# Minibinder edits against esterase YqiA

The target is esterase YqiA from Succinivibrionaceae.

Target sequence: MHICYIHGFLSGSAAVKSTILKNYIKENRSDLTFSAPDFPDTPKEAHDALIAYFENLTKKYEKIGLVGSSMGGFFSTLLSGVFGFRAVLLNPCVHPQDYFQNLIGDHVNTVTGERFTLKPQMLDTLKELDASITFNPCKIKVYLQDGDEVLDYKKSLAFYDKSEIVLMHGGCHAFTDFIDIVPEVLDFLENKN

Starting binder sequence: MRRRRLRIRGVDDAAAEAVLARYDRYLEDDNEAVAALVLYLPLRYPGPFTVEIGDRTLEIPAR

Modelled complex:
Amino acid sequence: MHICYIHGFLSGSAAVKSTILKNYIKENRSDLTFSAPDFPDTPKEAHDALIAYFENLTKKYEKIGLVGSSMGGFFSTLLSGVFGFRAVLLNPCVHPQDYFQNLIGDHVNTVTGERFTLKPQMLDTLKELDASITFNPCKIKVYLQDGDEVLDYKKSLAFYDKSEIVLMHGGCHAFTDFIDIVPEVLDFLENKN
Amino acid sequence: MRRRRLRIRGVDDAAAEAVLARYDRYLEDDNEAVAALVLYLPLRYPGPFTVEIGDRTLEIPAR
């Protein structure tokens, strides 16, 4: 089985949780393969890059599982619906247009150094992508930390109400103690009940 | 655990201390913590902000 990490806004393939997952697989689960694509922070470009990436990756691997954080959780839900992947979501972003309206303007991705502008028209793109999501709730497992200072975890409780949800006390948006749940995450992605 | 040099301008000293106290124990996840901070500051304070992280400086516009 191939495991893929989908990073969040202003992040990249070398994020700490991506590195934790990669190293855990290398050291403890050498039967699995791992990748983490880099993709742009702008909504249409991110969506199109991820679709193209998985259109090619599905030619190489029969089974793909996703681990998505924050905005990567939003895209992992969308990709699960399009390709049928099982996905684990870490503090996922639900209805991202509601948060991105506060981020209109110029940005720099501190991981890549790339400059970009979030424009009001991109909120319409997010609304369209959000409205397009259809997914099998049995293929999604959600980990929430109620200490998330950025996202309202209760939106995830409502949106993923038919999926398995683990609500953890405390933590933060970046998701603390990820190493402790990696075995469970991989078991879910492999469909080991 | 490596402590990052994190300084915030655009808020008073008490607010800066509260933000630092919130992020201090999560600094092990530097690039994702930076992303969280960029999203967090406009939710609580009017801005604009200047954030110094190590030898980097970020400008975050006012809401």
């Amino acid at each position: 089985m191939h495991i893929c990490y989908i990073h969040g806004f202003l992040s990249g393939s070398a994020a700490v949780k991506s590195t934790i997952l990669k190293n855990y697989i290398k050291e403890n689960r050498s039967d699995l393969t791992f990748s983490a694509p880099d993709f742009p922070d702008t909504p249409k470009e991110a969506h199109d890059a991820l679709i193209a990436y998985f259109e090619n990756l599905t030619k190489k691997y029969e089974k793909i599982g996703l681990v998505g954080s924050s905005m990567g959780g939003f895209f992992s839900t969308l990709l699960s619906g399009v390709f049928g992947f099982r996905a684990v979501l870490l503090n996922p972003c639900v209805h991202p247009q509601d948060y991105f309206q506060n981020l209109i303007g110029d940005h720099v991705n501190t991981v890549t150094g790339e400059r970009f502008t979030l424009k009001p028209q991109m909120l319409d793109t997010l609304k369209e992508l959000d409205a397009s999501i259809t997914f099998n709730p049995c293929k999604i497992k959600v980990y929430l930390q109620d200490g998330d200072e950025v996202l309202d975890y209760k939106k995830s409780l409502a949106f993923y109400d038919k999926s398995e949800i683990v609500l953890m006390h405390g933590g933060c948006h970046a998701f603390t103690d990820f190493i402790d749940i990696v075995p469970e995450v991989l078991d879910f992605l492999e469909n080991k009940n | 655990m490596r402590r990052r040099r994190l300084r915030i301008r655009g808020v008073d000293d008490a607010a800066a201390e509260a933000v630092l106290a919130r992020y201090d124990r999560y600094l092990e996840d530097d690039n994702e913590a930076v992303a969280a901070l960029v999203l967090y500051l406009p939710l609580r304070y009017p801005g604009p902000f200047t954030v110094e992280i190590g030898d980097r400086t970020l400008e975050i516009p006012a809401r």

Every structure and binding outcome here is a prediction, with no experimental measurement behind it.

## Mutant 1: L43I and R63V

Binder L43, in helix 2, rests on target V150, and the terminal R63 lies against target N102. How do isoleucine and valine fare in their places?

Result: Predicted affinity is lower, and the starting design remains the parent sequence. No reliable complex emerges, so neither edit can be singled out.

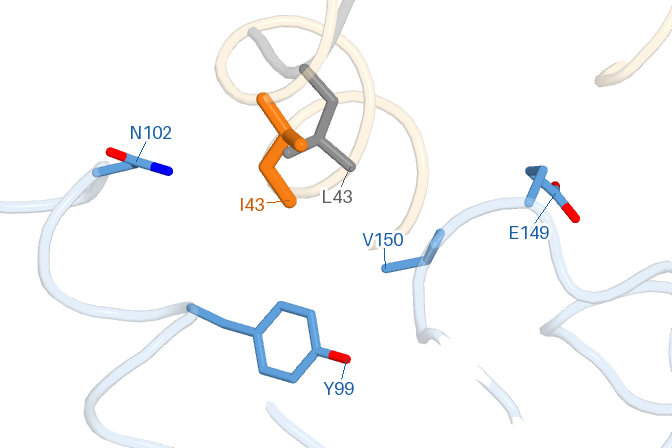
L43I is shown with the old side chain gray, the new one orange, and target Y99, N102, E149 and V150 blue. The close-ups each come from a single predicted structure, whose polar contacts are dashed; some don't hold up in repeat predictions, and the text doesn't count them.

## Mutant 2: A33L, L39K and L43R

In binder helix 2, A33 grazes target A174, L39 nestles among target F9, L103 and V150, and L43 also meets V150. What follows from enlarging the alanine and charging both leucine positions?

Result: The mutant scores below the parent sequence and has no dependable pose. Charges probably suit this nonpolar patch poorly, though A33L may contribute.

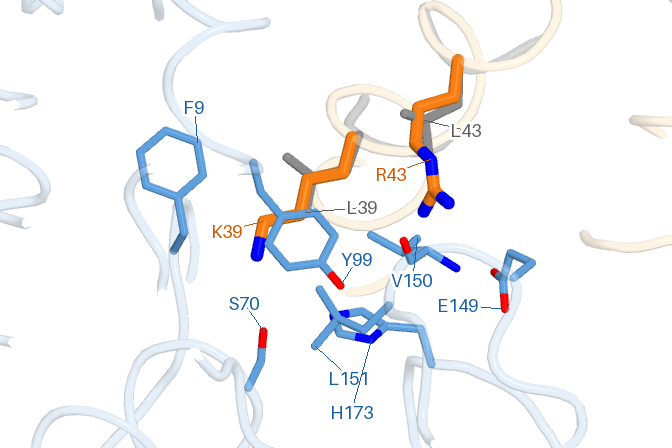
L39K and L43R are overlaid on the parent's pose near target F9, Y99, E149 and V150.

## Mutant 3: R44V

Binder R44, in helix 2, only brushes target E149. Does switching to valine matter?

Result: The edit is predicted to impair binding, and the binder's placement becomes uncertain. Arginine may offer a longer-range attraction to the acidic E149.

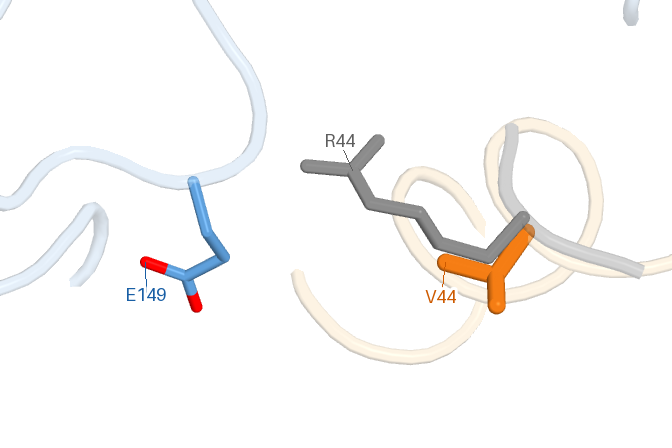
R44V appears beside target E149.

## Mutant 4: V38Y and R56Y

Binder V38, in helix 2, contacts target L10, while R56, in strand 3, skims target T110. What do two tyrosines do?

Result: Predicted affinity is far higher, and this becomes the parent sequence. Y38 keeps target L10, adds T110 and H107, and hydrogen-bonds to that histidine. Binder N31 also gains a hydrogen bond to the target's A14 backbone. Y56 stays peripheral, so the longer reach and hydroxyl of Y38 are the likelier explanation.

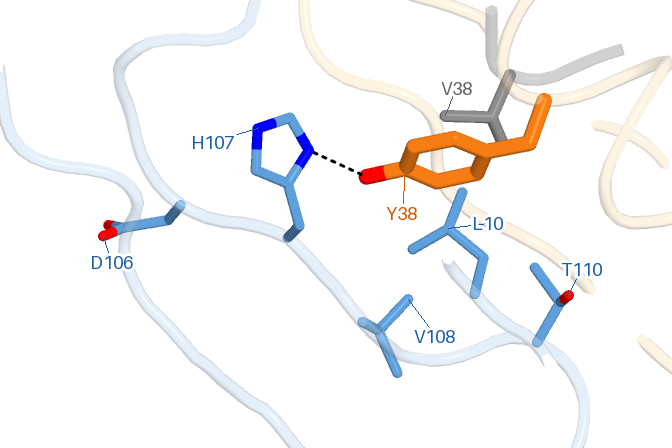
V38Y is shown with target L10, H107 and T110.

## Mutant 5: R22K, Y38V and P42K

Binder R22, in helix 1, leans on target E149. In helix 2, Y38 engages target L10, H107 and T110, while P42 has no lasting partner. How does restoring valine and adding two lysines turn out?

Result: The mutant scores above the parent sequence and replaces it. K22 forms a salt bridge with target E149 and hydrogen-bonds to the G147 and G171 backbones. V38 keeps only target T110, but K42 now hydrogen-bonds to target H107. The lysines plausibly more than repay the lost tyrosine, though their separate shares are unknown.

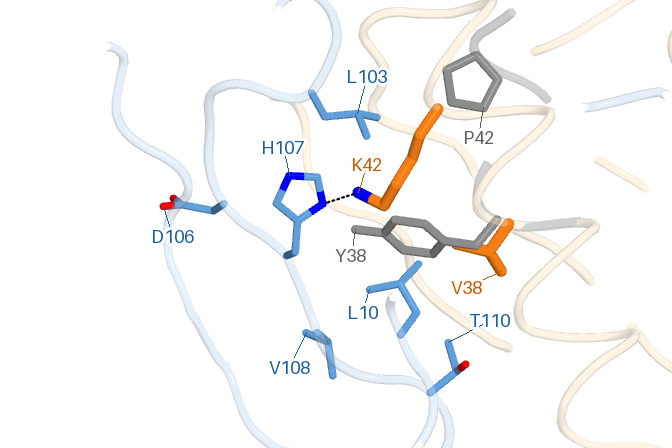
Y38V and P42K appear with target L10, D106, H107 and T110.

## Mutant 6: Y56R

Binder Y56, in strand 3, makes no consistent target contact. What happens when arginine returns?

Result: Predicted affinity is about the same, and the parent sequence keeps Y56. Arginine finds no steady partner either, supporting the inference that V38Y drove mutant 4's gain.

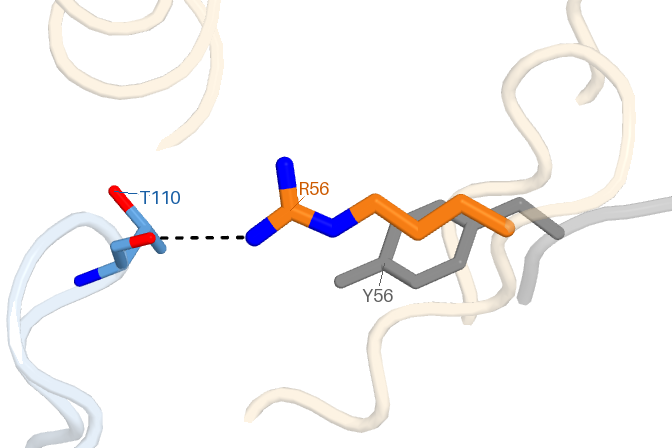
Y56R is drawn with target T110.

## Mutant 7: L6S

Binder L6 sits in a loop, out of steady contact with the target. What is the effect of a small, polar serine?

Result: L6S is predicted to improve binding and joins the parent sequence. S6 does not engage the target either. Elsewhere, binder K42 gains a hydrogen bond to the target's D106 backbone and binder P61 meets target H107 and V108, while other contacts lapse. Similar gains accompany the neutral mutant 6, so the contacts do not explain this outcome.

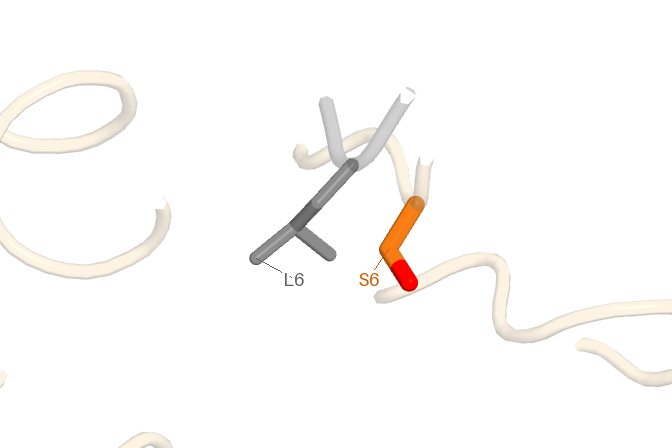
L6S is shown with no target residue near enough to draw.

## Mutant 8: A35W

Binder A35, in helix 2, sits against target L10. How does tryptophan compare?

Result: It scores below the parent sequence. W35 touches target S11 and V111 instead, and binder N31 loses its contact with V111. The large ring probably cannot fit where the methyl group does.

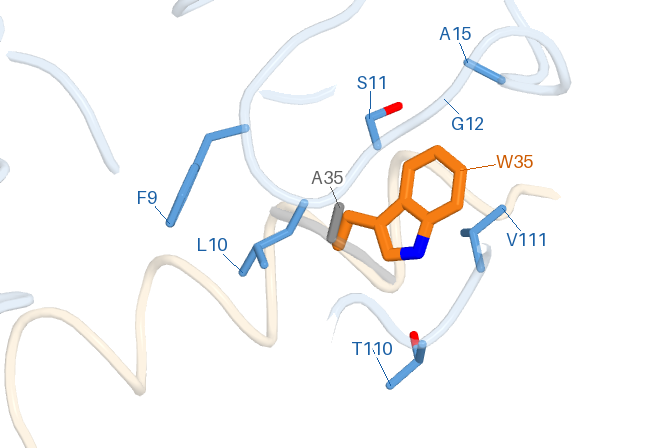
A35W appears among target L10, S11 and V111.

## Mutant 9: V34F

Binder V34, in helix 2, lightly touches target T110. What does phenylalanine change?

Result: Predicted affinity is lower. F34 makes fuller contact with T110, but binder A36, K42 and P61 lose interactions with target A174, D106 and H107, respectively. The added bulk may shift the helix.

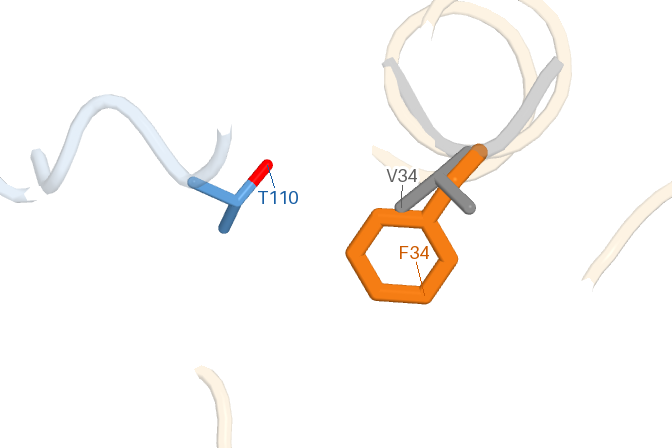
V34F is shown beside target T110.

## Mutant 10: Y26G, A36G and L39M

Binder Y26, in helix 1, contacts target T176. In helix 2, A36 meets target H173 and A174, and L39 meets target F9, L103 and V150. How do two glycines and a methionine fare?

Result: The mutant scores far below the parent sequence. M39 keeps leucine's partners and adds target L10, but G26 loses contact and G36 retains little. Binder K22 also loses its salt bridge. The glycines are the likelier cause, since they remove packing surface and tend to loosen helices.

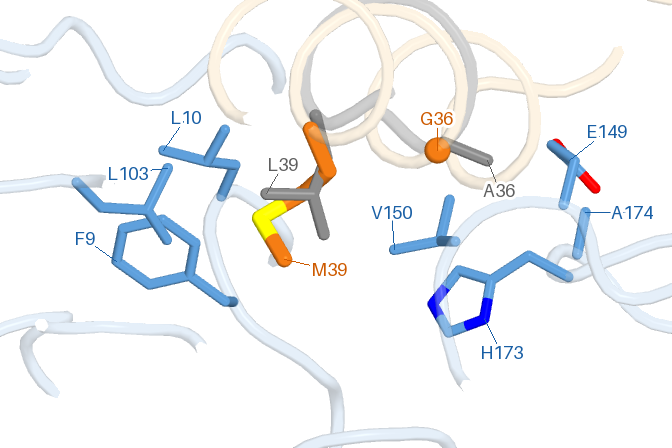
L39M and A36G are drawn with target F9, L103, V150, H173 and A174.

## Mutant 11: N31I, I60T and P61Y

Binder N31, in helix 2, hydrogen-bonds to the target backbone at A14 and V16 and touches A15 and V111. I60, in strand 3, grazes target V108 and T110, and loop residue P61 rests on target H107 and V108. What comes of replacing all three?

Result: Predicted affinity is much lower, although Y61 gains a hydrogen bond to target R115. T60 has no steady contact, and I31 touches target A15, T110 and V111 without asparagine's hydrogen bonds. Losing the amide is a plausible cause, but it is not tested alone.

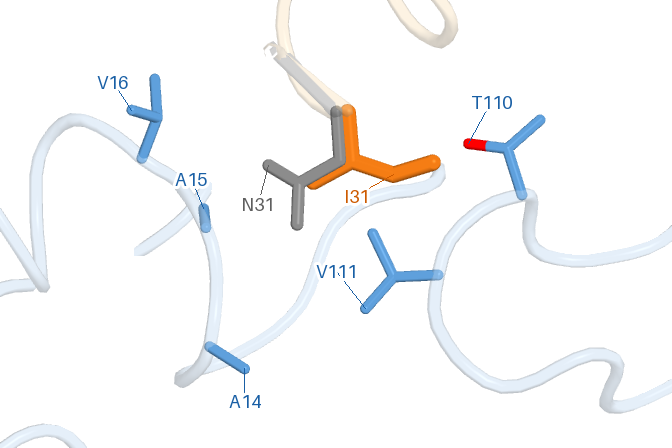
N31I appears with target A14, A15, V16 and V111.

## Mutant 12: K22R, A36L and R44H

Binder K22 bonds to target G147, E149 and G171, A36 lies against target H173 and A174, and R44 brushes target E149. How do these three helix edits compare with the parent sequence?

Result: Together they are predicted to impair binding greatly. R22 keeps the salt bridge but loses target G171, L36 only skims target V150, and H44 has no steady partner. Binder Y23 loses its hydrogen bonds to target H173 and A174, suggesting that leucine crowds this region, though all three edits may count.

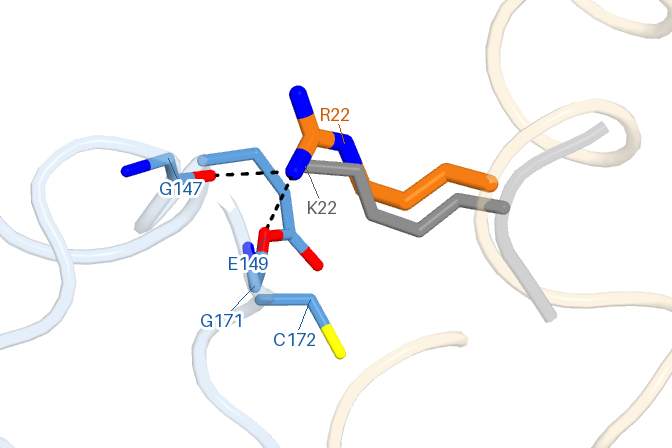
K22R is shown with target G147, E149, G171 and C172.

## Mutant 13: D30I

Binder D30, in the loop before helix 2, contacts target V16. How does a nonpolar isoleucine fare beside that valine?

Result: It scores far below the parent sequence, with no trustworthy pose. Aspartate often caps the start of a helix, so the cost may lie in the binder's own shape; the single contact does not explain it.

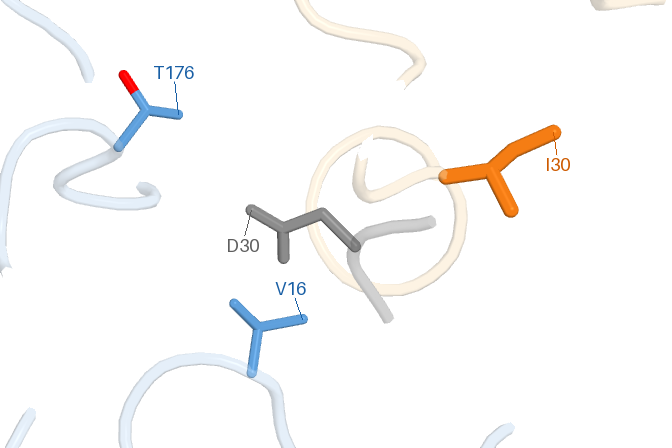
D30I is drawn near target V16 and T176.

## Mutant 14: N31E and A33V

Early in helix 2, binder N31 bonds to the backbone of target A14 and V16, and A33 just reaches target A174. What do glutamate and valine bring?

Result: Predicted affinity is far lower. V33 settles against target A174, but E31 keeps only target V111, and binder Y23 loses its bonds to the target backbone. Like isoleucine, glutamate lacks asparagine's side-chain hydrogen-bond donor; valine may also displace Y23.

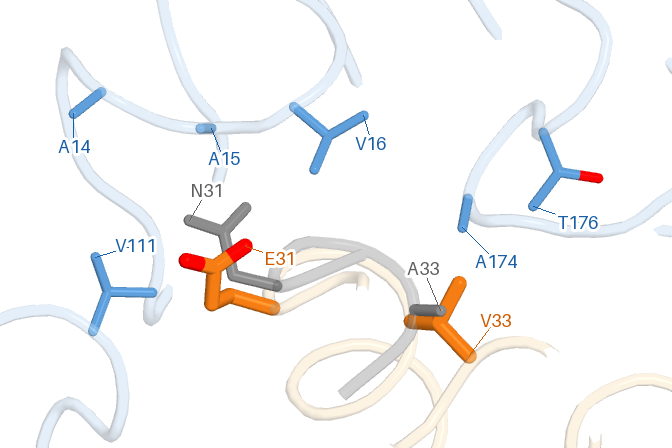
N31E and A33V appear with target A14, V16, V111 and A174.

## Mutant 15: N31F, E32M and L43Q

In helix 2, binder N31 bonds to target A14 and V16. Its neighbour E32 hydrogen-bonds to target Y5 and the V16 and K17 backbones, and forms a salt bridge with K17. Binder L43 touches target L103. What if the polar pair turns nonpolar and the leucine turns polar?

Result: The edits are predicted to impair binding severely, and no reliable complex is modelled. Removing the polar network probably matters, although L43Q may add to the loss.

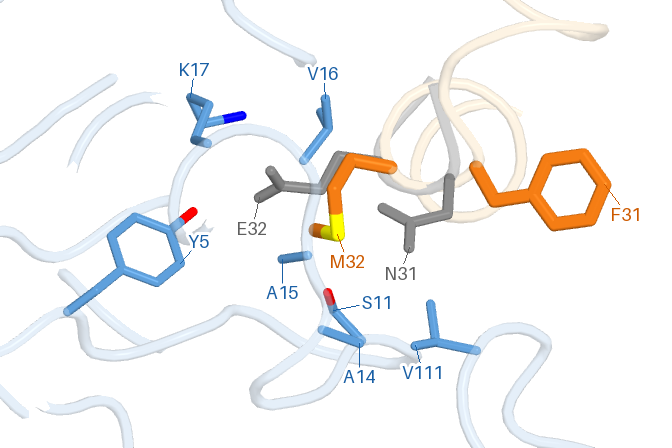
E32M and N31F are overlaid on the parent's pose near target Y5, A14, V16 and K17.

## What the target wants from a binder

The best design is mutant 7, which carries L6S, R22K, P42K and R56Y and has far higher predicted affinity than the start.

Final sequence: MRRRRSRIRGVDDAAAEAVLAKYDRYLEDDNEAVAALVLYLKLRYPGPFTVEIGDYTLEIPAR

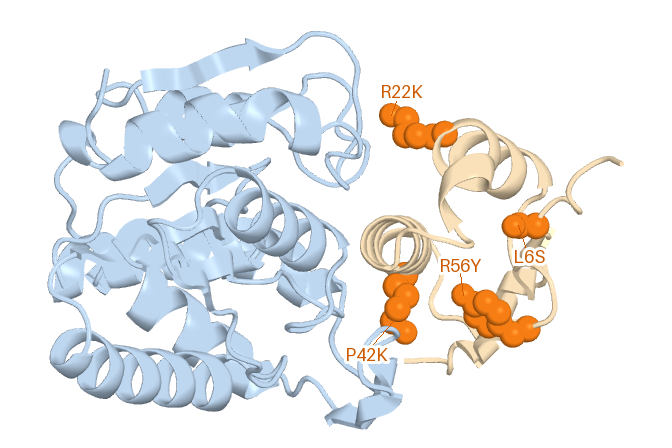
The final complex shows the target in pale blue and the binder in pale orange, with side chains that differ from the start as orange spheres.

The predictions favor a binder whose helix 2 opens with polar side chains, N31 and E32, bonded to the target's A14 to K17 stretch. Small residues follow, A35 against target L10 and A36 against target H173 and A174. Nonpolar L39 and L43 then cover the patch formed by target F9, L103 and V150.

Around this core, the favored design uses binder K22 and Y23 to engage target E149 and nearby backbone, with Y26 on target T176. Both designs that introduce a hydrogen bond to target H107, through Y38 or K42, score above their parents. Binder D30, R44 and S6 are preferred to the alternatives tried despite little or no contact, while position 56 accepts tyrosine or arginine.

The predictions disfavor large aromatic rings at binder positions 34 and 35. With less certainty, because the edits come in groups, they also disfavor charges at 39 and 43, glycine at 26 and 36, leucine at 36, and replacing N31 or E32.